# Fitting a minibinder to a GntR-type helix-turn-helix domain

How does a small protein hold a surface that is both greasy and charged? The target here, an HTH gntR-type domain-containing protein from Actinomycetota, mixes exposed hydrophobic side chains with arginines and other polar groups. Burying the former is generally favorable, while the latter need partners to replace the water they lose.

Target sequence: MVITVDKLSETPLYLQLRAQVIAGIAAGELRPGDPLPSVRSLAEDLGINLHTVNKAYATLRDEGYVIMLGRRGAYVADAPADPAAGMDEAALDEELGRLAVEFKASGGTRAAFVEAALRAASDLPEGA

Starting minibinder, 68 residues: SEYEEKFEEALEWFREELEKSKSDETIENQIDFYFGEFEDDEDDPEVRELAIKYANRFRELLEERKQQ

Predicted starting complex, target first:
């Protein structure tokens, strides 16, 4: 898994890091128990502030995607994410409803929304 | 130094984290994870000494919370 940042993006760098770790988990590239780089190493490799990396890792820990074992480092969490911290089916339904309303209000159609959802799902690994 | 500013930013962030409902163990693991590599830096004694100073400052803040 390769992590990159877009320093020109309006998205905060710590959220970009968070998103890439989550994408790696969804793709099966990061598996439970896999080690993650140290704050120092990742910040140096990306040329970004230590605090940015620290904030990303703390956010991922709080959301249940990462565990920190002190000096032993940070690892991908073993168990399913805490339902309150992760995205269960009810949370998915709520977010899809919000997006559909916003899309429609912006001139989108029902058919276009459904097609966009199908494209998004097709980017996910099969089965896993 | 460059690390002085970085560790000061971390201290400000850490004060905010202490006000949240995170367990003492979670905070201890965060301190050790963030500072551990710096505290063990055999190649840069100045960075090592700064890291020890700031990590101990974080540990003191955690101890103050434990007394509440």
């Amino acid at each position: 898994m390769v992590i990159t940042v877009d320093k020109l993006s309006e998205t905060p760098l710590y959220l970009q890091l968070r998103a890439q770790v989550i994408a790696g988990i969804a793709a099966g590239e990061l598996r439970p128990g896999d080690p993650l780089p140290s704050v120092r190493s990742l910040a140096e490799d990306l040329g970004i502030n230590l605090h940015t990396v620290n904030k990303a890792y703390a956010t991922l820990r709080d959301e249940g995607y990462v565990i920190m074992l002190g000096r032993r480092g940070a690892y991908v969490a073993d168990a399913p994410a805490d339902p309150a911290a992760g995205m269960d089916e009810a949370a998915l339904d709520e977010e899809l409803g919000r997006l559909a309303v916003e899309f429609k209000a912006s001139g989108g159609t029902r058919a276009a929304f459904v097609e966009a959802a199908l494209r998004a799902a097709s980017d996910l690994p099969e089965g896993a | 130094s460059e690390y002085e500013e970085k560790f000061e930013e971390a201290l400000e962030w850490f004060r905010e984290e202490l006000e949240k409902s995170k367990s003492d163990e979670t905070i201890e693991n965060q301190i050790d994870f963030y500072f551990g590599e710096f505290e063990d830096d055999e190649d840069d004694p100045e960075v090592r000494e700064l890291a020890i100073k700031y990590a101990n400052r974080f540990r003191e803040l955690l101890e103050e919370r434990k007394q509440q």

Every structure and outcome below is computed, and none comes from a binding measurement. A script picks each mutation and applies it to the best design so far, called the baseline.

## Trial 1: Aspartate in place of Glu17

Glu17, in the binder's first helix, forms a salt bridge with target Arg61 but lies near the like-charged Asp62. With aspartate here, the binder is predicted to grip the target better, and this becomes the baseline.

Both charge interactions persist, while binder Lys20 gains a salt bridge to target Asp62 and binder Trp13 reaches target Asn54. The shorter side chain may let this charged cluster settle more comfortably.

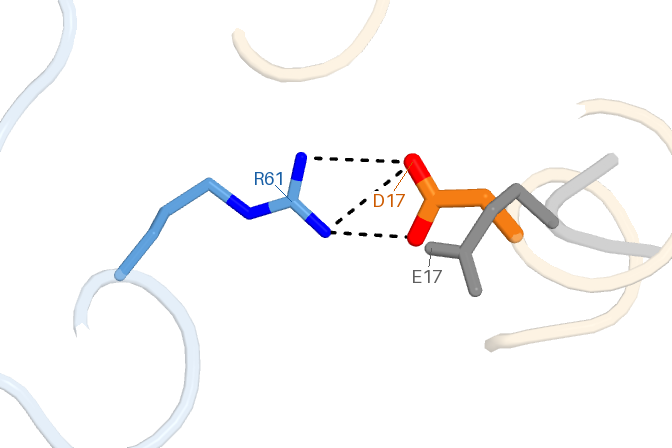
Aspartate (orange) in place of binder Glu17 (gray), with target Arg61 (blue). The close-ups each come from a single predicted structure, whose polar contacts are dashed; only those that persist from model to model count as bonds in the text.

## Trial 2: Tyrosine in place of Lys22

The binder's loop residue Lys22 rests against target Asp62 in a salt bridge. Tyrosine yields a binder expected to hold far less firmly than the baseline. The ring touches target Arg61 and hydrogen-bonds to Asp62, but a neutral group is probably a poor substitute for the positive charge.

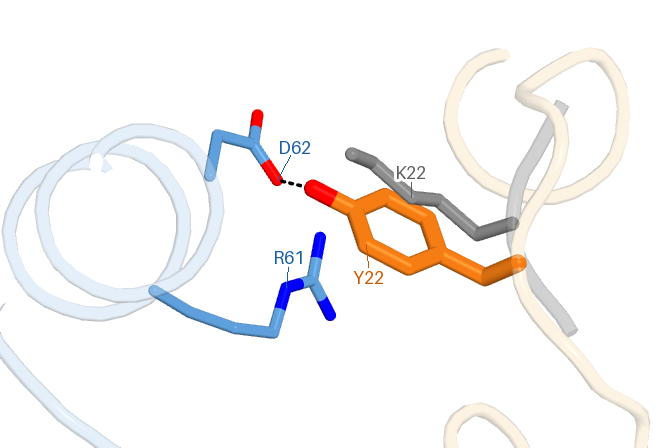
Tyrosine in place of binder Lys22, with target Arg61 and Asp62.

## Trial 3: Aspartate in place of Asn29

Asn29, in the binder's second helix, lies along target Met68, Leu69 and Gly70 and hydrogen-bonds to the Met68 backbone. The aspartate variant's predicted affinity comes out behind the baseline. It touches only Met68 and loses the hydrogen bond, plausibly because a carboxylate cannot donate one as an amide does.

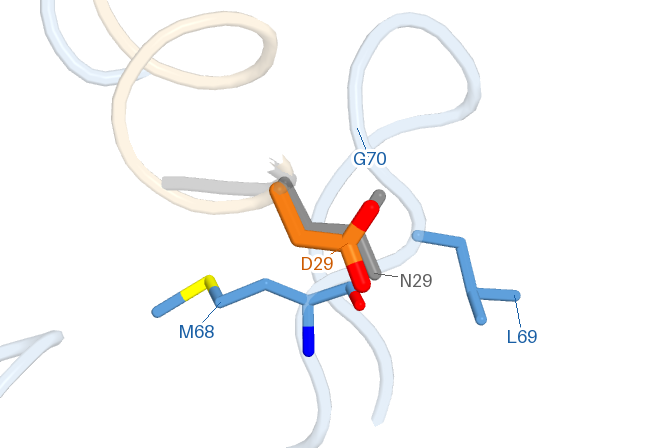
Aspartate in place of binder Asn29, with target Met68, Leu69 and Gly70.

## Trial 4: Valine in place of Tyr3

Near the start of the binder's first helix, Tyr3 leans on target Leu50. In the valine mutant, modelled binding is diminished. Valine makes no lasting contact with the target and is probably too short to help cover the leucine.

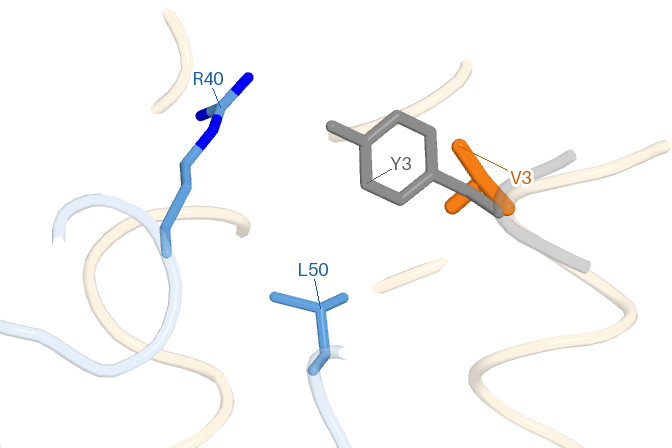
Valine in place of binder Tyr3, with target Arg40 and Leu50.

## Trial 5: Leucine in place of Asn29

Binder Asn29, hydrogen-bonded to the backbone of target Met68, becomes a nonpolar residue of similar size. With leucine, the binder is predicted to grip much worse. Leucine still meets target Leu69 and Gly70 but loses Met68. Both replacements give up the backbone hydrogen bond, suggesting that the amide matters more than size alone.

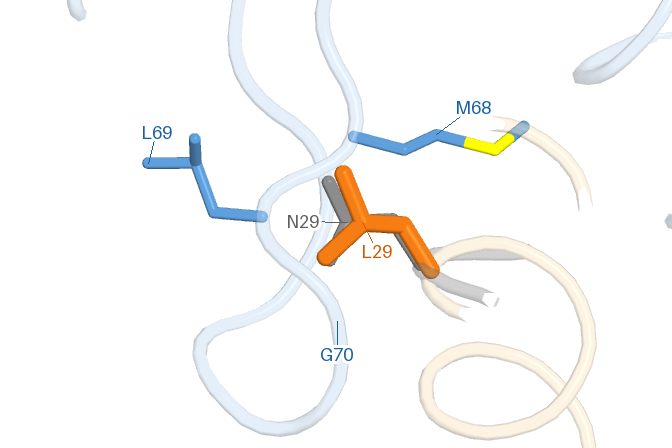
Leucine in place of binder Asn29, with target Met68, Leu69 and Gly70.

## Trial 6: Tryptophan in place of Phe38

Phe38, in the binder's second helix, sits against target Arg40 and Leu50. Tryptophan yields a far weaker computed grip than the baseline's. It touches the same residues, so the contacts do not explain the drop, though the larger ring may fit awkwardly.

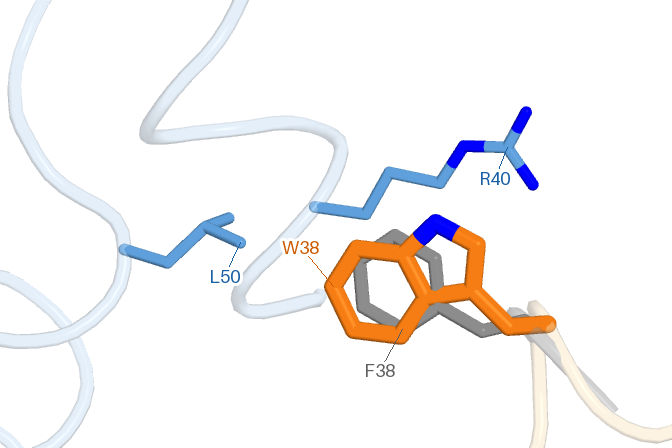
Tryptophan in place of binder Phe38, with target Arg40 and Leu50.

## Trial 7: Leucine in place of Phe33

The binder's Phe33 nestles among target Ser38, Val39, Tyr57, Met68, Gly70, Gly73 and Ala74. The leucine variant's predicted affinity falls far behind the baseline. Contact with Ser38, Tyr57 and Gly70 disappears, as does binder Asp17's salt bridge. Leucine is hydrophobic too, but apparently cannot fill the space that the flat ring occupies.

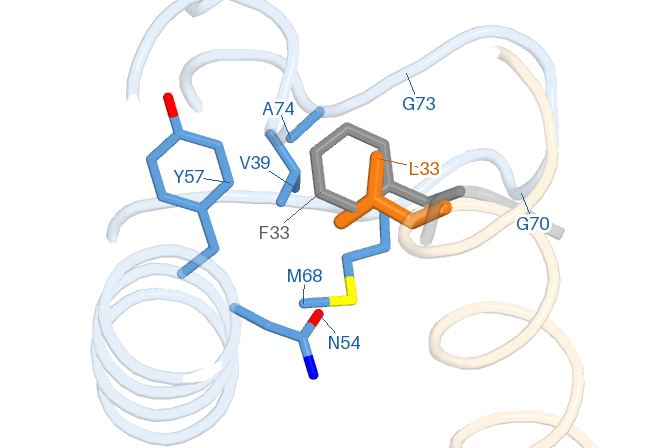
Leucine in place of binder Phe33, with target residues including Val39, Tyr57, Met68 and Gly70.

## Trial 8: Methionine in place of Phe38

A flexible chain replaces the binder ring that touches target Arg40 and Leu50. Predicted binding is reduced in this mutant. Methionine keeps Leu50 but lets go of Arg40, which gains a salt bridge from binder Glu42. That pairing seems not to make up for the ring.

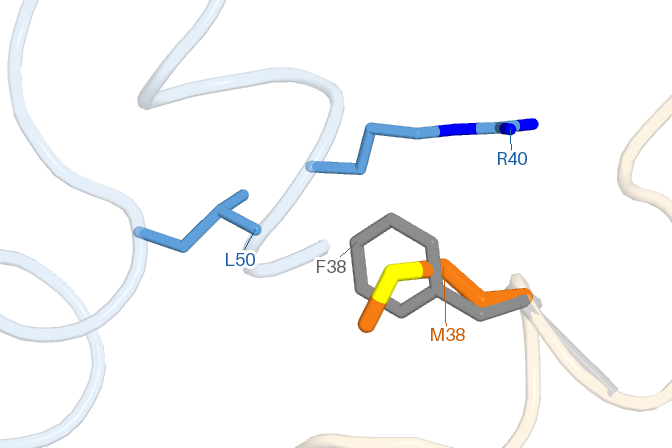
Methionine in place of binder Phe38, with target Arg40 and Leu50.

## Trial 9: Arginine in place of Lys20

Lys20, in a binder loop, pairs with target Asp62 while sitting near the positive Arg61. With arginine, the modelled grip is about the same, so the baseline stays. The new side chain only grazes Asp62 and is no longer near Arg61, so the lost attraction and lost repulsion may cancel.

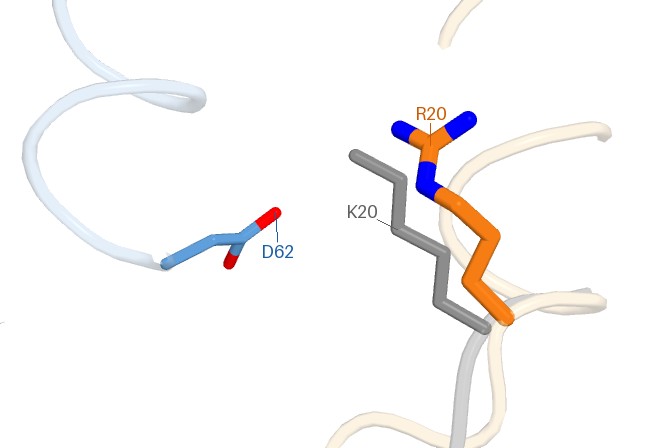
Arginine in place of binder Lys20, with target Asp62.

## Trial 10: Glutamine in place of Lys6

Lys6, in the binder's first helix, touches target Leu50. Glutamine yields a binder predicted to hold more firmly, and it joins Asp17 in the baseline.

Glutamine keeps that contact, adds target Asn49 and hydrogen-bonds to the Leu50 backbone. The likely benefit is that one side chain now supplies both packing and a polar partner for the main chain.

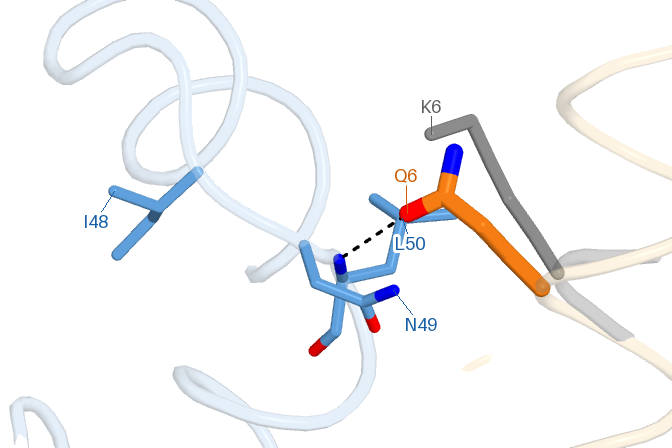
Glutamine in place of binder Lys6, with target Ile48, Asn49 and Leu50.

## Trial 11: Leucine in place of Thr26

Thr26, in the binder's second helix, rests against target Arg61. The leucine variant's computed affinity comes out about even with the baseline, and threonine stays. Leucine makes the same contact, so its extra hydrophobic bulk appears to add little.

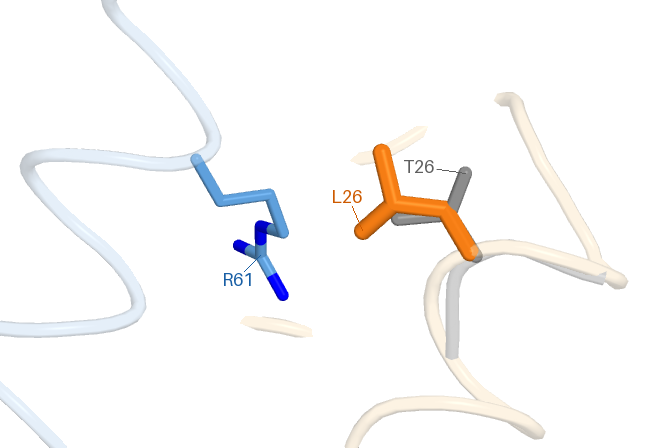
Leucine in place of binder Thr26, with target Arg61.

## Trial 12: Aspartate in place of Phe38

This mutation puts a small acid where binder Phe38 meets target Arg40 and Leu50. Predicted binding is sharply diminished. The variant has no reliably modelled position on the target, so its contacts cannot be read. Aspartate could in principle pair with arginine, but losing the ring and putting a charge beside leucine probably costs more.

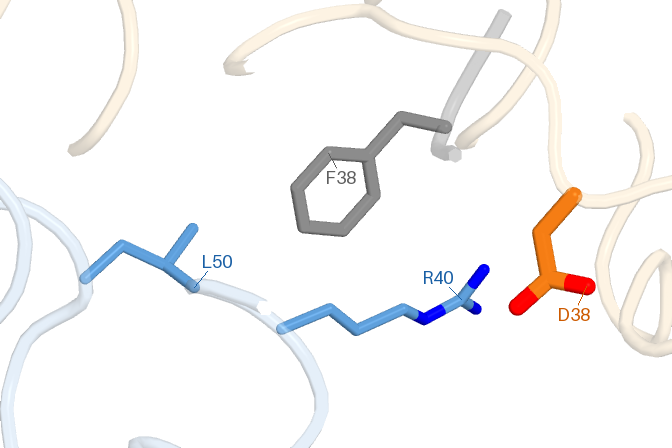
Aspartate in place of binder Phe38, laid onto the earlier design's pose, with target Arg40 and Leu50.

## Trial 13: Methionine in place of Lys20

In the current baseline, binder Lys20 forms a salt bridge with target Asp62. With methionine, the binder is expected to grip worse. Methionine finds no stable partner, and the binder also loses Asp17's salt bridge and Asn29's hydrogen bond. Since arginine is tolerated without the bridge, positive charge in this loop may matter more than the specific pairing.

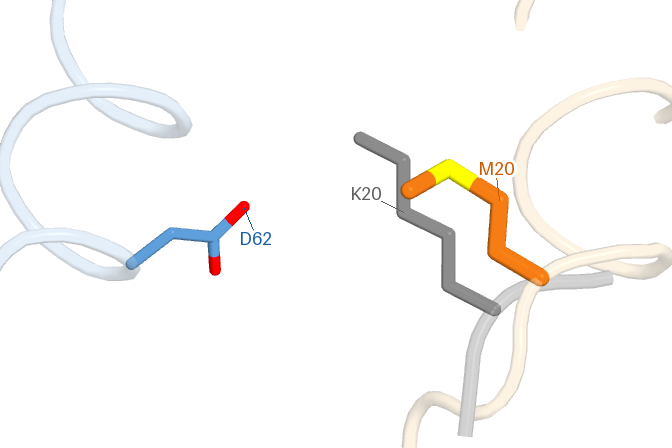
Methionine in place of binder Lys20, with target Asp62.

## Trial 14: Histidine in place of Asp32

Asp32, in the binder's second helix, lies against target Gly70. Histidine yields a binder modelled to hold less firmly than the baseline. The Gly70 contact survives, and binder Arg59 is no longer close to the like-charged target Arg71, so the contacts leave this loss unexplained.

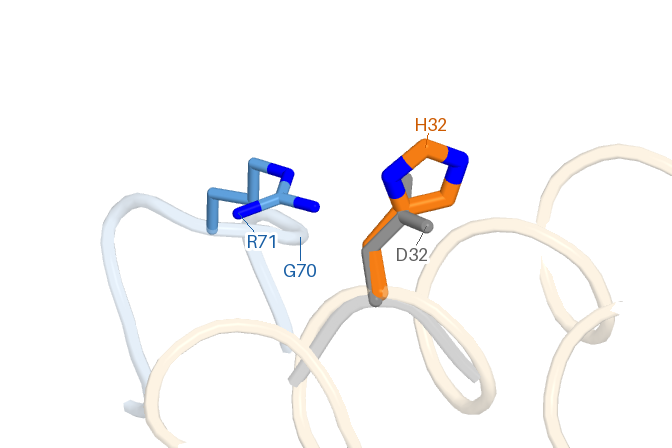
Histidine in place of binder Asp32, with target Gly70 and Arg71.

## Trial 15: Proline in place of Asp17

Binder Asp17 pairs with target Arg61, close to Asp62. The proline variant's predicted affinity comes out far behind. Proline has no steady hold on the target, and binder Asn29 loses target Met68 and Leu69. Besides removing a charge, proline lacks the backbone NH that a helix uses, so it may distort the binder.

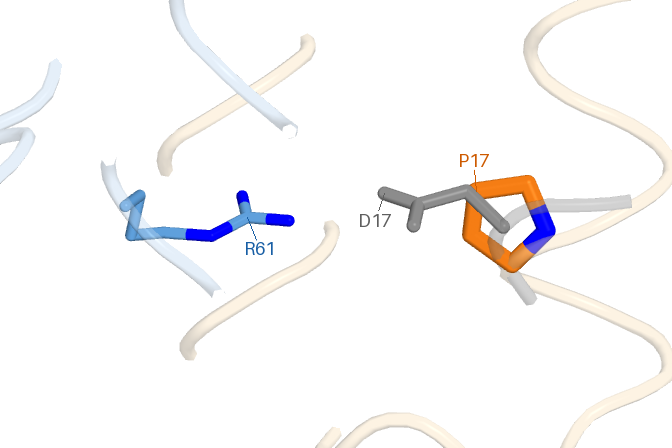
Proline in place of binder Asp17, with target Arg61.

## Trial 16: Serine in place of Ala10

Ala10, in the binder's first helix, only brushes target His51. In the serine mutant, computed binding is enhanced, and the mutation joins Gln6 and Asp17 in the baseline.

The added hydroxyl hydrogen-bonds to His51, probably supplying the gain with little extra bulk. Nearby, binder Glu9 now touches His51, and binder Trp13 trades target Asn54 for Lys55.

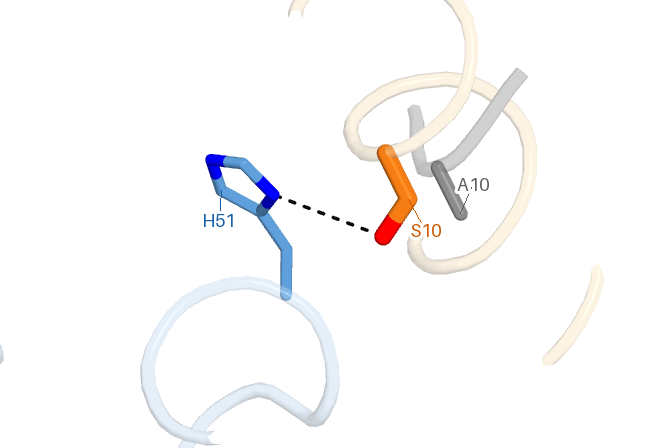
Serine in place of binder Ala10, with target His51.

## Trial 17: Histidine in place of Lys22

Binder Lys22 lies against target Asp62 and pairs with its charge. With histidine, the predicted grip is much worse. Histidine makes no persistent contact, and binder Thr26 loses target Arg61. As with tyrosine, a largely neutral ring seems unable to stand in for a long, positive side chain.

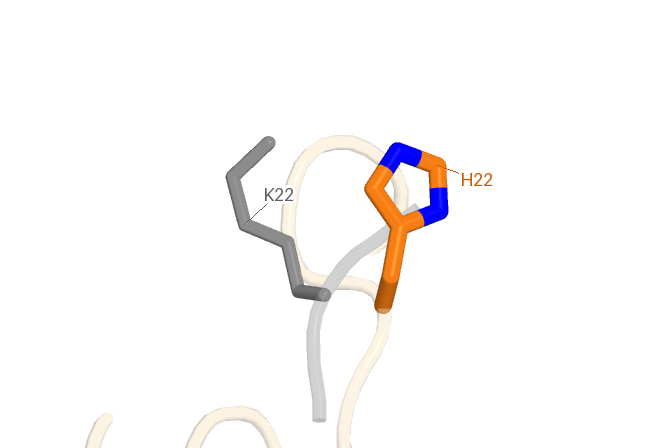
Histidine in place of binder Lys22, with the old binder laid onto the new pose.

## Trial 18: Alanine in place of Asp41

Asp41, in the loop after the binder's second helix, forms a salt bridge with target Arg40. Alanine yields a binder expected to hold about as firmly, so the baseline is unchanged. Alanine scarcely reaches Arg40, suggesting that this bridge contributes little, perhaps because water competes for both charges.

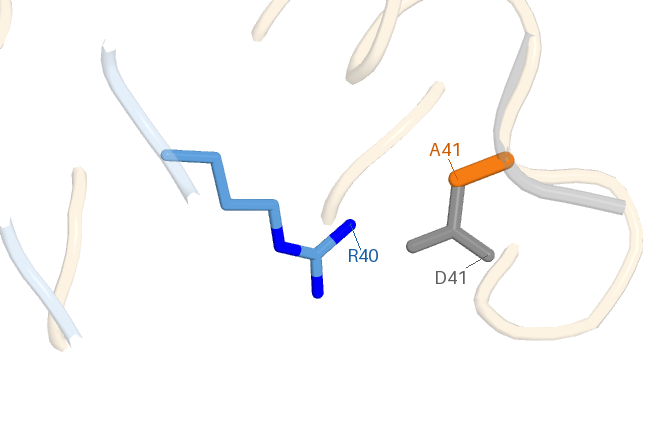
Alanine in place of binder Asp41, with target Arg40.

## The final design

The best design carries glutamine in place of Lys6, serine in place of Ala10 and aspartate in place of Glu17. It is predicted to bind far better than the starting design, and its interface is modelled with confidence.

Final sequence: SEYEEQFEESLEWFREDLEKSKSDETIENQIDFYFGEFEDDEDDPEVRELAIKYANRFRELLEERKQQ

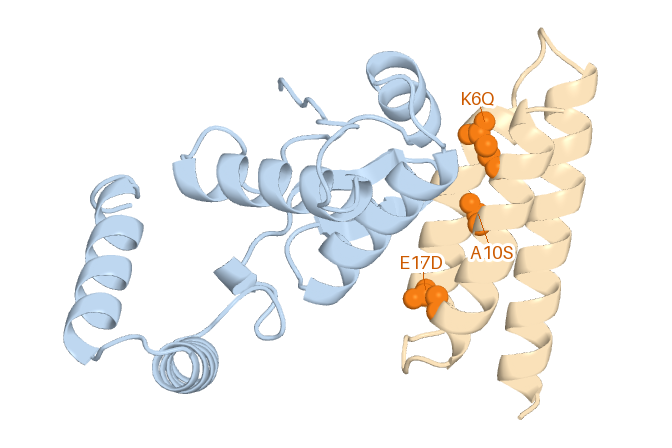
The final complex, with the target pale blue, the binder pale orange and the side chains that differ from the start as orange spheres.

## What this target wants from a binder

The predictions favor aromatic side chains over the target's hydrophobic patches: binder Phe33 among target Val39, Tyr57 and Met68, binder Phe38 against target Arg40 and Leu50, and binder Tyr3 on that same leucine. Smaller or non-aromatic replacements fare worse, as does the larger tryptophan at position 38.

Around those rings, they favor well-placed hydrogen bonds, from binder Gln6 and Asn29 to the target backbone and from binder Ser10 to target His51. Facing target Arg61 and Asp62, the preferred binder residues are aspartate at 17, lysine at 22 and a positive side chain at 20. Binder Trp13, Gln30 and Tyr34, and the acids facing target Arg71, also line the interface, but their importance is untested.

Binder positions 26 and 41 tolerate the mutations tried. The predictions argue against proline at 17, histidine at 32, rings at 22 and giving up the amide at 29.